# Fitting a nanobody to an aldehyde-activating protein

A surface that mixes oily side chains with charged ones poses a chemical problem: a binder must cover the first without stranding the second away from water. This site on an aldehyde-activating protein from Pasteurellaceae presented that mix, with leucines, cysteines and aromatic rings lying among glutamates and serines.

Target sequence: MKGKCLCGLVSISIPENKNVHACHCGNCVRWSGSPLFSLSYQQKLDISGEDFIQCYQSSEWAERAFCKKCGTHLYYHLLGTNNYELSAGLFCSENEFTLEQEIYIDSKPSFYYLGNNVPKLTEKEFLKTLGLI

Starting nanobody: QVQLVESGGGVVQPGRSLRLSCAASGFTYYTYREGWYRQAPGKQRELVASIFNLKNTINYADSVKGRFTISRDNSKNTMYLQMNSLKPEDTAVYYCAKLVVAIFPSPEWLWGQGTQVTVSS

Structure prediction before any mutation:
Amino acid sequence: MKGKCLCGLVSISIPENKNVHACHCGNCVRWSGSPLFSLSYQQKLDISGEDFIQCYQSSEWAERAFCKKCGTHLYYHLLGTNNYELSAGLFCSENEFTLEQEIYIDSKPSFYYLGNNVPKLTEKEFLKTLGLI
Amino acid sequence: QVQLVESGGGVVQPGRSLRLSCAASGFTYYTYREGWYRQAPGKQRELVASIFNLKNTINYADSVKGRFTISRDNSKNTMYLQMNSLKPEDTAVYYCAKLVVAIFPSPEWLWGQGTQVTVSS
């Protein structure tokens, strides 16, 4: 499946993946203006228009990428790895997405709720599923 | 459960050497930073030595530079601290720590339980 930024200069191709999750943590909300709806991807990205990508290193371990012409947010990348969280909105021509879960529900701003009937994990619950606590 | 276990502590005379080991289990996650910290009685925990894996850079506290060496053996998933020319001031509980990344959005610090090092006549 193929996703693109608003102006079309950046495009990303991945195998079909319709499983979306929502992160309500403060950094995701600040970066996106909303919860971050993303697709997890663990391989090297197949990118067209890489010269139009601007990265912001948001921590020692991560960068967030956007199109430098139109500002479309592209992905979160764990530096030194092939672990990416792709903005689900890049693939807006795909109408068959499924929301699988919400994470960091304990950090969610109070002014909205998602109506999907899916698992809603606090930070602690999420870290437990990863074996970190 | 991800766990870090230190070993190799003990009681030694000044000028002697010890080698600490930190074995990690249950890890499939990328480690961004790893290192050794120590806490003497009545004092705050302080950095001894660390590795920043993205830049492959090593940092030592000034008090241990030239005497201590941090290393690791990835085949054994084990980190080491070689402590030479030990002084009474090095007496502390030594902890290994790792800053690990499982997935987005942020990493977590993992700590071992600590091993006692005592340097005395």

All structures and outcomes here came from a model's predictions, with nothing measured at the bench. Residues are numbered sequentially along each chain, without an antibody scheme.

Initially, the nanobody's CDR1 and CDR2 loops met the target around Glu60 and Leu79, while CDR3 lay against target residues including Trp61 and Tyr76. Each step made one nanobody mutation in the reference, meaning the best design so far.

## Step 1: Leu54 to Val

Changing Leu54 to Val gave a predicted loss. This CDR2 leucine had rested against target Leu79. Valine may be too short to reach, but the variant could not be placed reliably enough to tell.

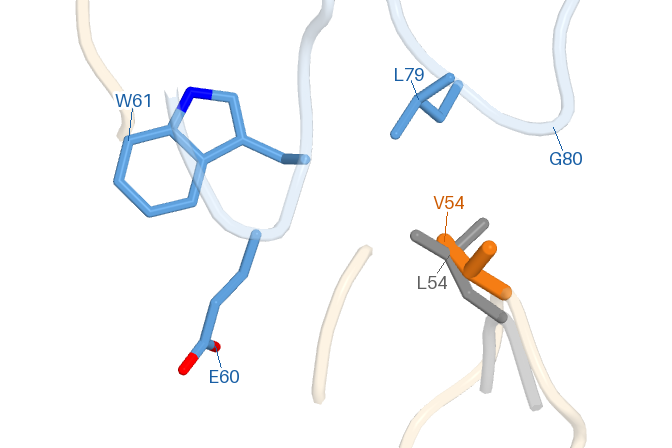
Leu54 to Val, with the old side chain gray, the new one orange, and target Glu60, Trp61, Leu79 and Gly80 blue. Here and below, any dashes link polar atoms that lie close in one sampled model; the text counts only contacts that most of the models share.

## Step 2: Glu108 to Asn

Mutating Glu108 to Asn left predicted binding about the same. It removed a negative charge near target Glu123, kept contact with target Leu127 and added Leu132. The like charges apparently cost little, and the reference stayed.

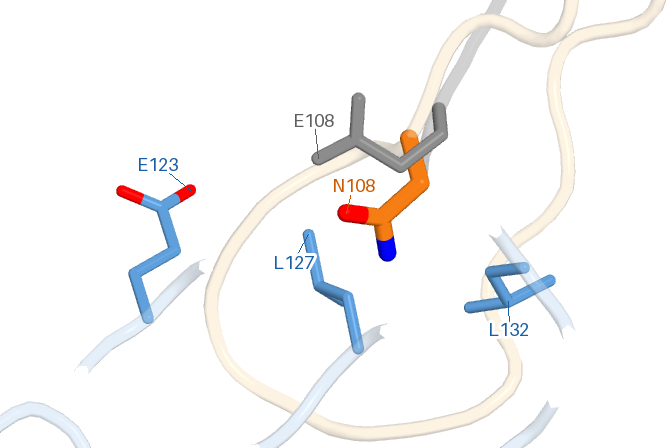
Glu108 to Asn, with target Glu123, Leu127 and Leu132.

## Step 3: Ile103 to Arg

Ile103 to Arg made no clear difference to the modelled interaction and was not kept. Isoleucine had only grazed target Leu78 and Leu130, whereas arginine hydrogen-bonded to target Ser40, perhaps just offsetting the cost of restraining a long, charged side chain.

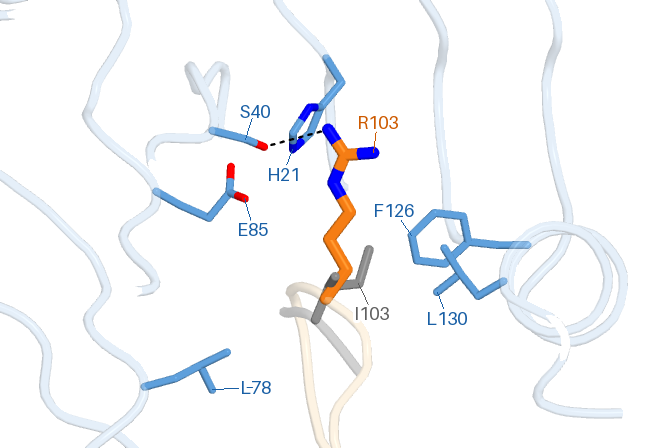
Ile103 to Arg, with target Ser40, Leu78 and Leu130.

## Step 4: Pro105 to Asp

Pro105 to Asp produced a large predicted gain and became the reference. Proline had touched target Cys23, Cys25 and Tyr104, with a backbone hydrogen bond to Tyr76. Aspartate hydrogen-bonded to target Asn27 and Tyr76 and formed a salt bridge with Arg64.

Nearby, binder Phe104 gained a backbone hydrogen bond to target Tyr76. Both the polar side chain and release from proline's rigid ring may have helped.

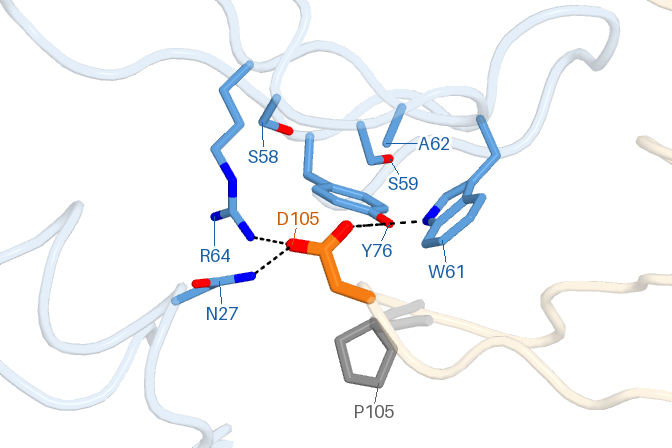
Pro105 to Asp, with target Asn27, Arg64 and Tyr76.

## Step 5: Val101 to Phe

With Val101 changed to Phe, the nanobody was far less likely to bind, by the model. Valine had nestled against target Trp61 and Leu78. The ring was plausibly too large for that space, though no dependable structure emerged to show it.

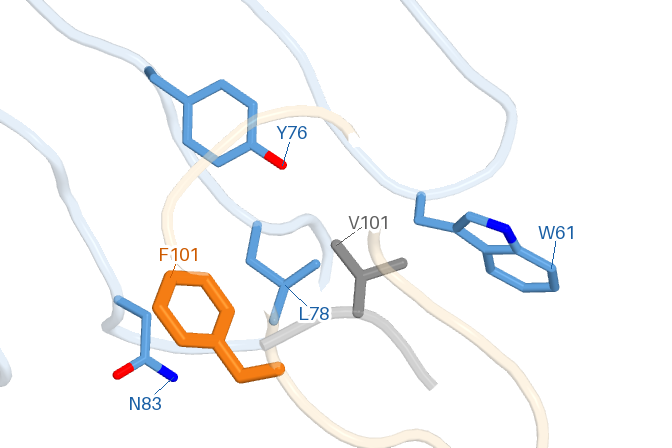
Val101 to Phe, with target Trp61, Tyr76 and Leu78.

## Step 6: Pro107 to Val

Pro107 to Val strengthened the modelled interaction and was carried forward. Both residues lay against target Trp61, so the benefit may have come from the loop resettling. Binder Val100 reached target Leu132, and binder Phe104 met target Tyr104. Binder Asp105 traded its links to target Asn27 and Arg64 for a hydrogen bond to Ser59, suggesting that the salt bridge was dispensable.

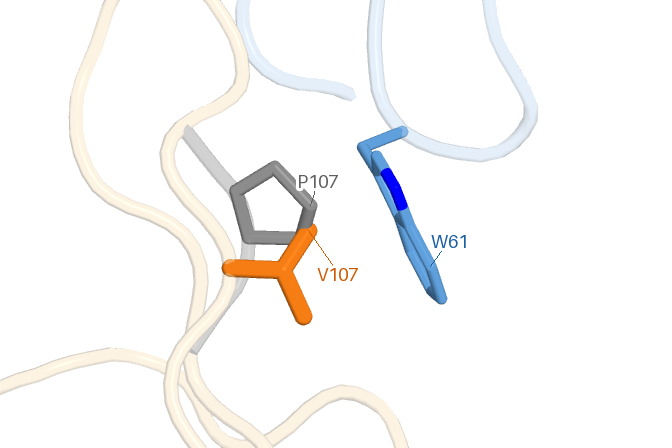
Pro107 to Val, with target Trp61.

## Step 7: Tyr30 to Asn

Tyr30 to Asn was expected to reduce affinity sharply. The CDR1 tyrosine had covered target Gly80 and Thr81, while asparagine found no lasting partner. A broad ring can lie across an exposed loop, which a short amide probably could not do.

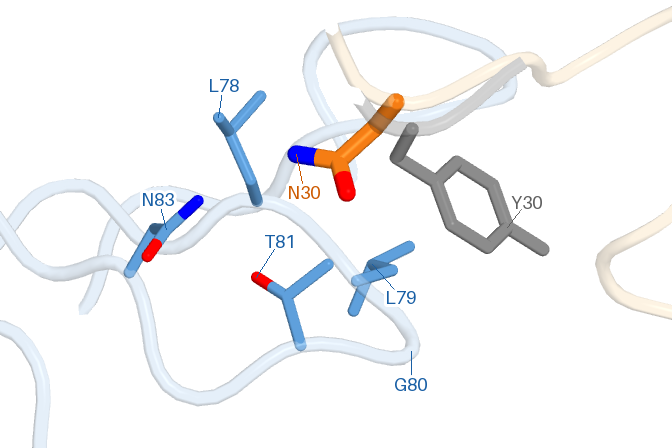
Tyr30 to Asn, with target Leu79, Gly80 and Thr81.

## Step 8: Phe104 to Val

Predicted binding was much weaker after Phe104 to Val. The ring had sat among target Cys23, Cys28, Leu36, Tyr76, Glu85, Ile103 and Tyr104. Of these, valine retained only Cys28, Tyr76 and Glu85, and the backbone hydrogen bond to Tyr76 disappeared. A largely hydrophobic pocket was probably left underfilled.

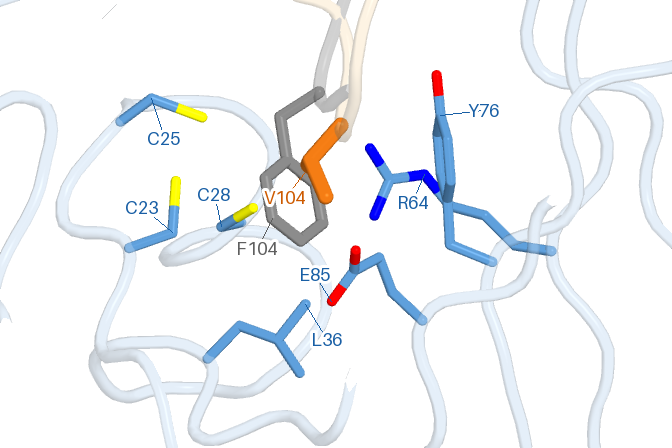
Phe104 to Val, with target Cys23, Cys28, Leu36, Tyr76 and Glu85.

## Step 9: Ile103 to Tyr

Ile103 to Tyr brought a large predicted loss. In this reference, isoleucine contacted target Tyr76, Glu85 and Phe126, and its backbone bonded to target Tyr104. Tyrosine gained a hydrogen bond to target Glu85 but gave up the Tyr76 contact and the backbone bond.

The rigid ring may have displaced the loop. Arginine had been tolerated here, but it is flexible and was tried before this position became closely engaged.

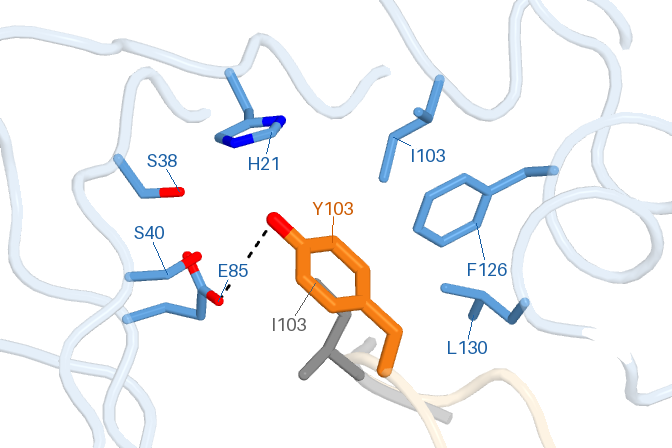
Binder Ile103 to Tyr, with target Glu85, Ile103 and Phe126.

## Step 10: Ala102 to Met

The modelled interaction became far weaker with Ala102 to Met. Alanine had lightly brushed its surroundings, whereas methionine pressed against target Leu127, Leu130 and Leu132. These added contacts did not explain the loss, although crowding was a possibility.

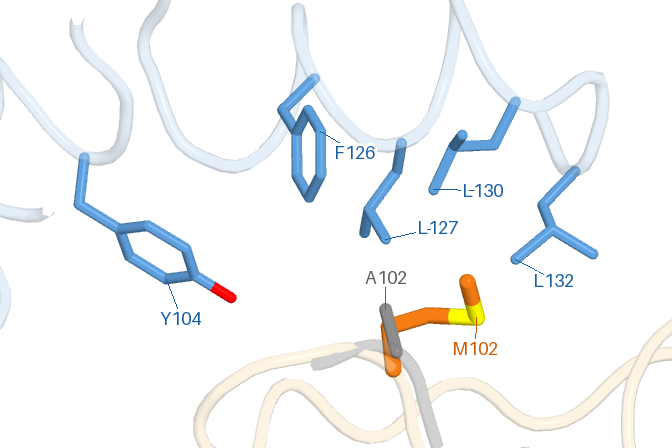
Ala102 to Met, with target Leu127, Leu130 and Leu132.

## Step 11: Phe104 to Ile

Phe104 to Ile was expected to reduce affinity greatly. Unlike valine, isoleucine kept contact with target Cys23, but it still lost target Leu36, Ile103 and Tyr104 and the backbone bond to Tyr76. Together, these mutations suggested that the pocket needed a ring's size and flatness as well as hydrophobicity.

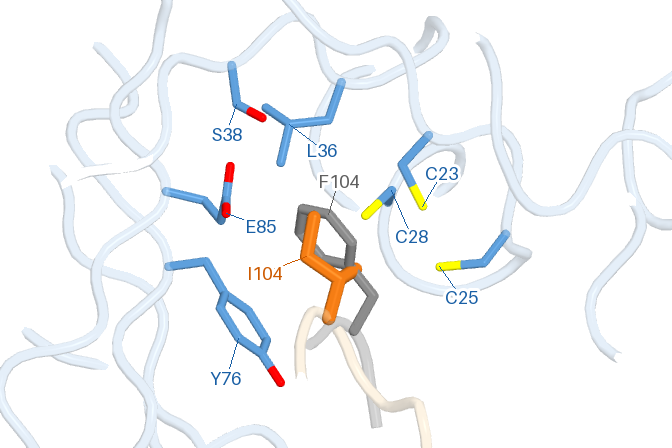
Phe104 to Ile, with target Cys23, Cys28, Leu36 and Tyr76.

## Step 12: Tyr32 to Trp

Changing Tyr32 to Trp made predicted binding much weaker. Tyrosine had leaned on target Trp61 and hydrogen-bonded to the backbone of Leu79. Tryptophan touched target Glu60 and Trp61 but lacked that bond, so extra ring surface seemed a poor substitute for the hydroxyl.

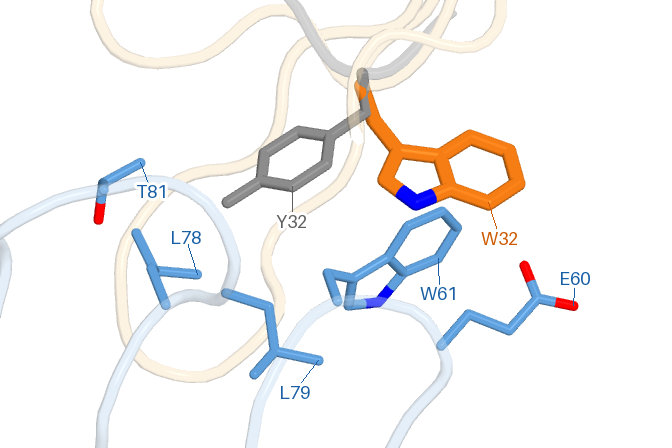
Tyr32 to Trp, with target Glu60, Trp61 and Leu79.

## Step 13: Leu99 to Gln

Leu99 to Gln was expected to enhance affinity, and it joined the reference. Glutamine preserved leucine's contact with target Trp61 and added a hydrogen bond to it, while binder Asp105 also settled against that ring. Tryptophan is mostly hydrophobic but carries an NH donor, which may be why an amide suited it.

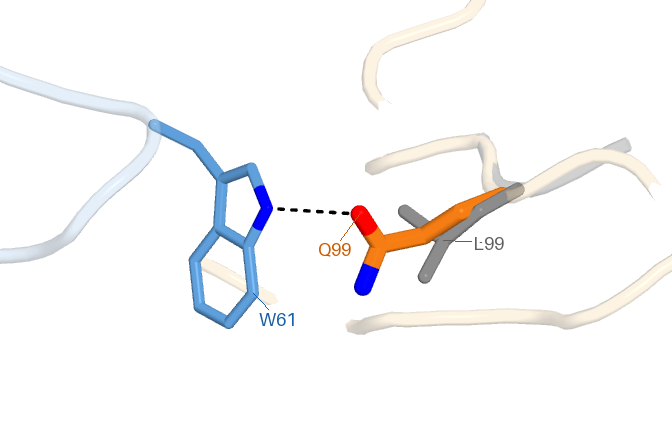
Leu99 to Gln, with target Trp61.

## Step 14: Ser106 to Val

Ser106 to Val weakened the modelled interaction. Serine had touched target Tyr104 and Leu127 and hydrogen-bonded to Glu123. Valine exchanged target Glu123 for a contact with Phe126, which apparently did not repay the missing bond.

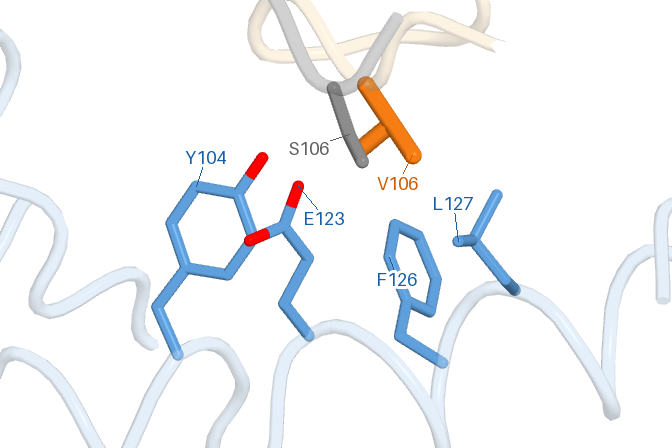
Ser106 to Val, with target Tyr104, Glu123, Phe126 and Leu127.

## Step 15: Val100 to Tyr

By the model, Val100 to Tyr made binding far less likely. Either side chain touched target Leu132, but binder Gln99 lost its hold on target Trp61, and binder Tyr29 lost its hydrogen bond to the backbone of target Leu130. The extra bulk probably disturbed neighbouring contacts.

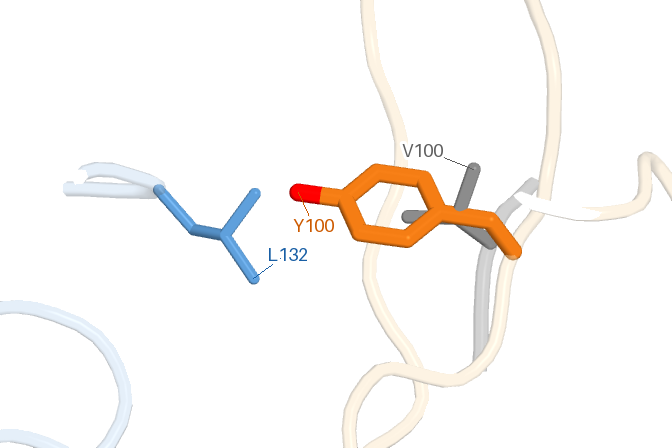
Val100 to Tyr, with target Leu132.

## Step 16: Leu110 to Tyr

Predicted binding held roughly level after Leu110 to Tyr, so the reference stood. Leucine had scarcely reached target Leu132, while tyrosine hydrogen-bonded to its backbone. Competition from water may have left that bond worth little.

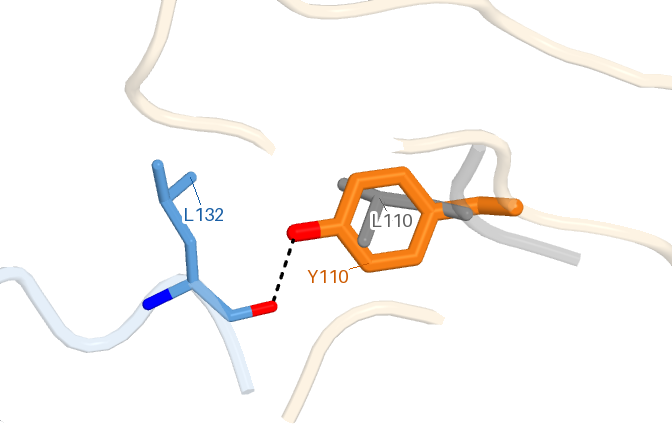
Leu110 to Tyr, with target Leu132.

## Step 17: Val101 to Phe

Val101 to Phe, repeated on the updated reference, again gave a large predicted loss. The ring abandoned valine's place beside target Trp61 and Leu78 for Leu127, Leu132 and Ile133. The nanobody shifted, and its Tyr30 came away from target Gly80 and Thr81, consistent with too little room for phenylalanine.

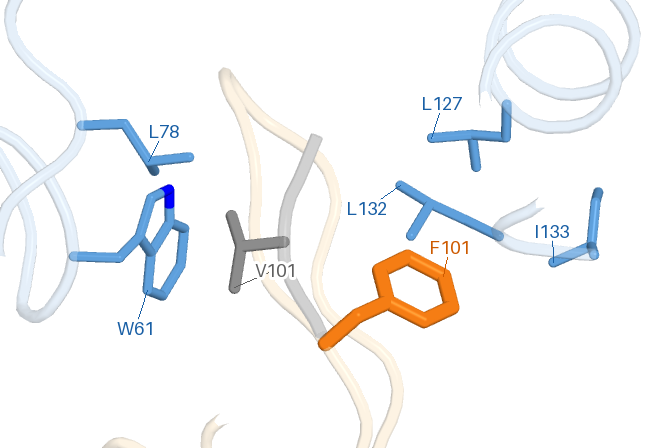
Val101 to Phe, with target Trp61, Leu78, Leu127, Leu132 and Ile133.

## The design with Pro105 to Asp, Pro107 to Val and Leu99 to Gln

The best design was the reference from step 13. It carried these three CDR3 mutations and had a confidently modelled interface, with predicted binding far stronger than at the start.

Final nanobody: QVQLVESGGGVVQPGRSLRLSCAASGFTYYTYREGWYRQAPGKQRELVASIFNLKNTINYADSVKGRFTISRDNSKNTMYLQMNSLKPEDTAVYYCAKQVVAIFDSVEWLWGQGTQVTVSS

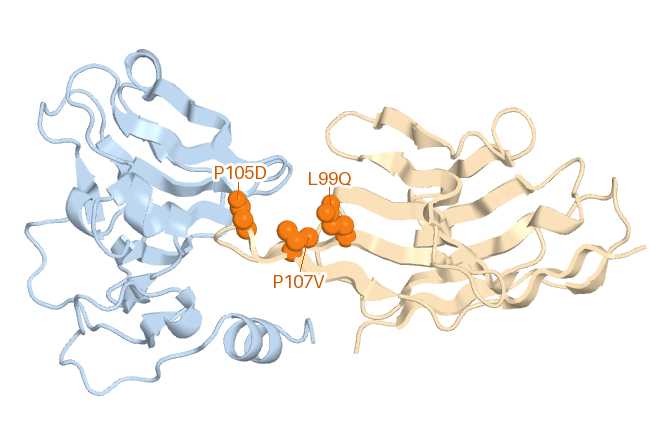
The final complex, with the target pale blue, the nanobody pale orange and the side chains that differ from the start as orange spheres.

## What this target wants from a binder

The predictions favored a closely fitted CDR3, with aromatic Phe104 in the pocket by target Tyr76 and compact side chains at Val100, Val101, Ala102 and Ile103. Around these, they favored polar residues with partners: Gln99 for target Trp61, Asp105 for target Ser59 and Tyr76, and Ser106 for target Glu123. Valine suited binder position 107, while binder Tyr30, Tyr32 and Leu54 held the target loop from Leu79 to Thr81.

The predictions argued against proline at binder positions 105 and 107, extra bulk at 100 to 102, tyrosine at 103, smaller side chains at 30, 54 and 104, and losing the hydroxyl at 32 or 106. A new hydrogen bond was no guarantee of a predicted gain, and seemed to help only where the surrounding loop also fitted.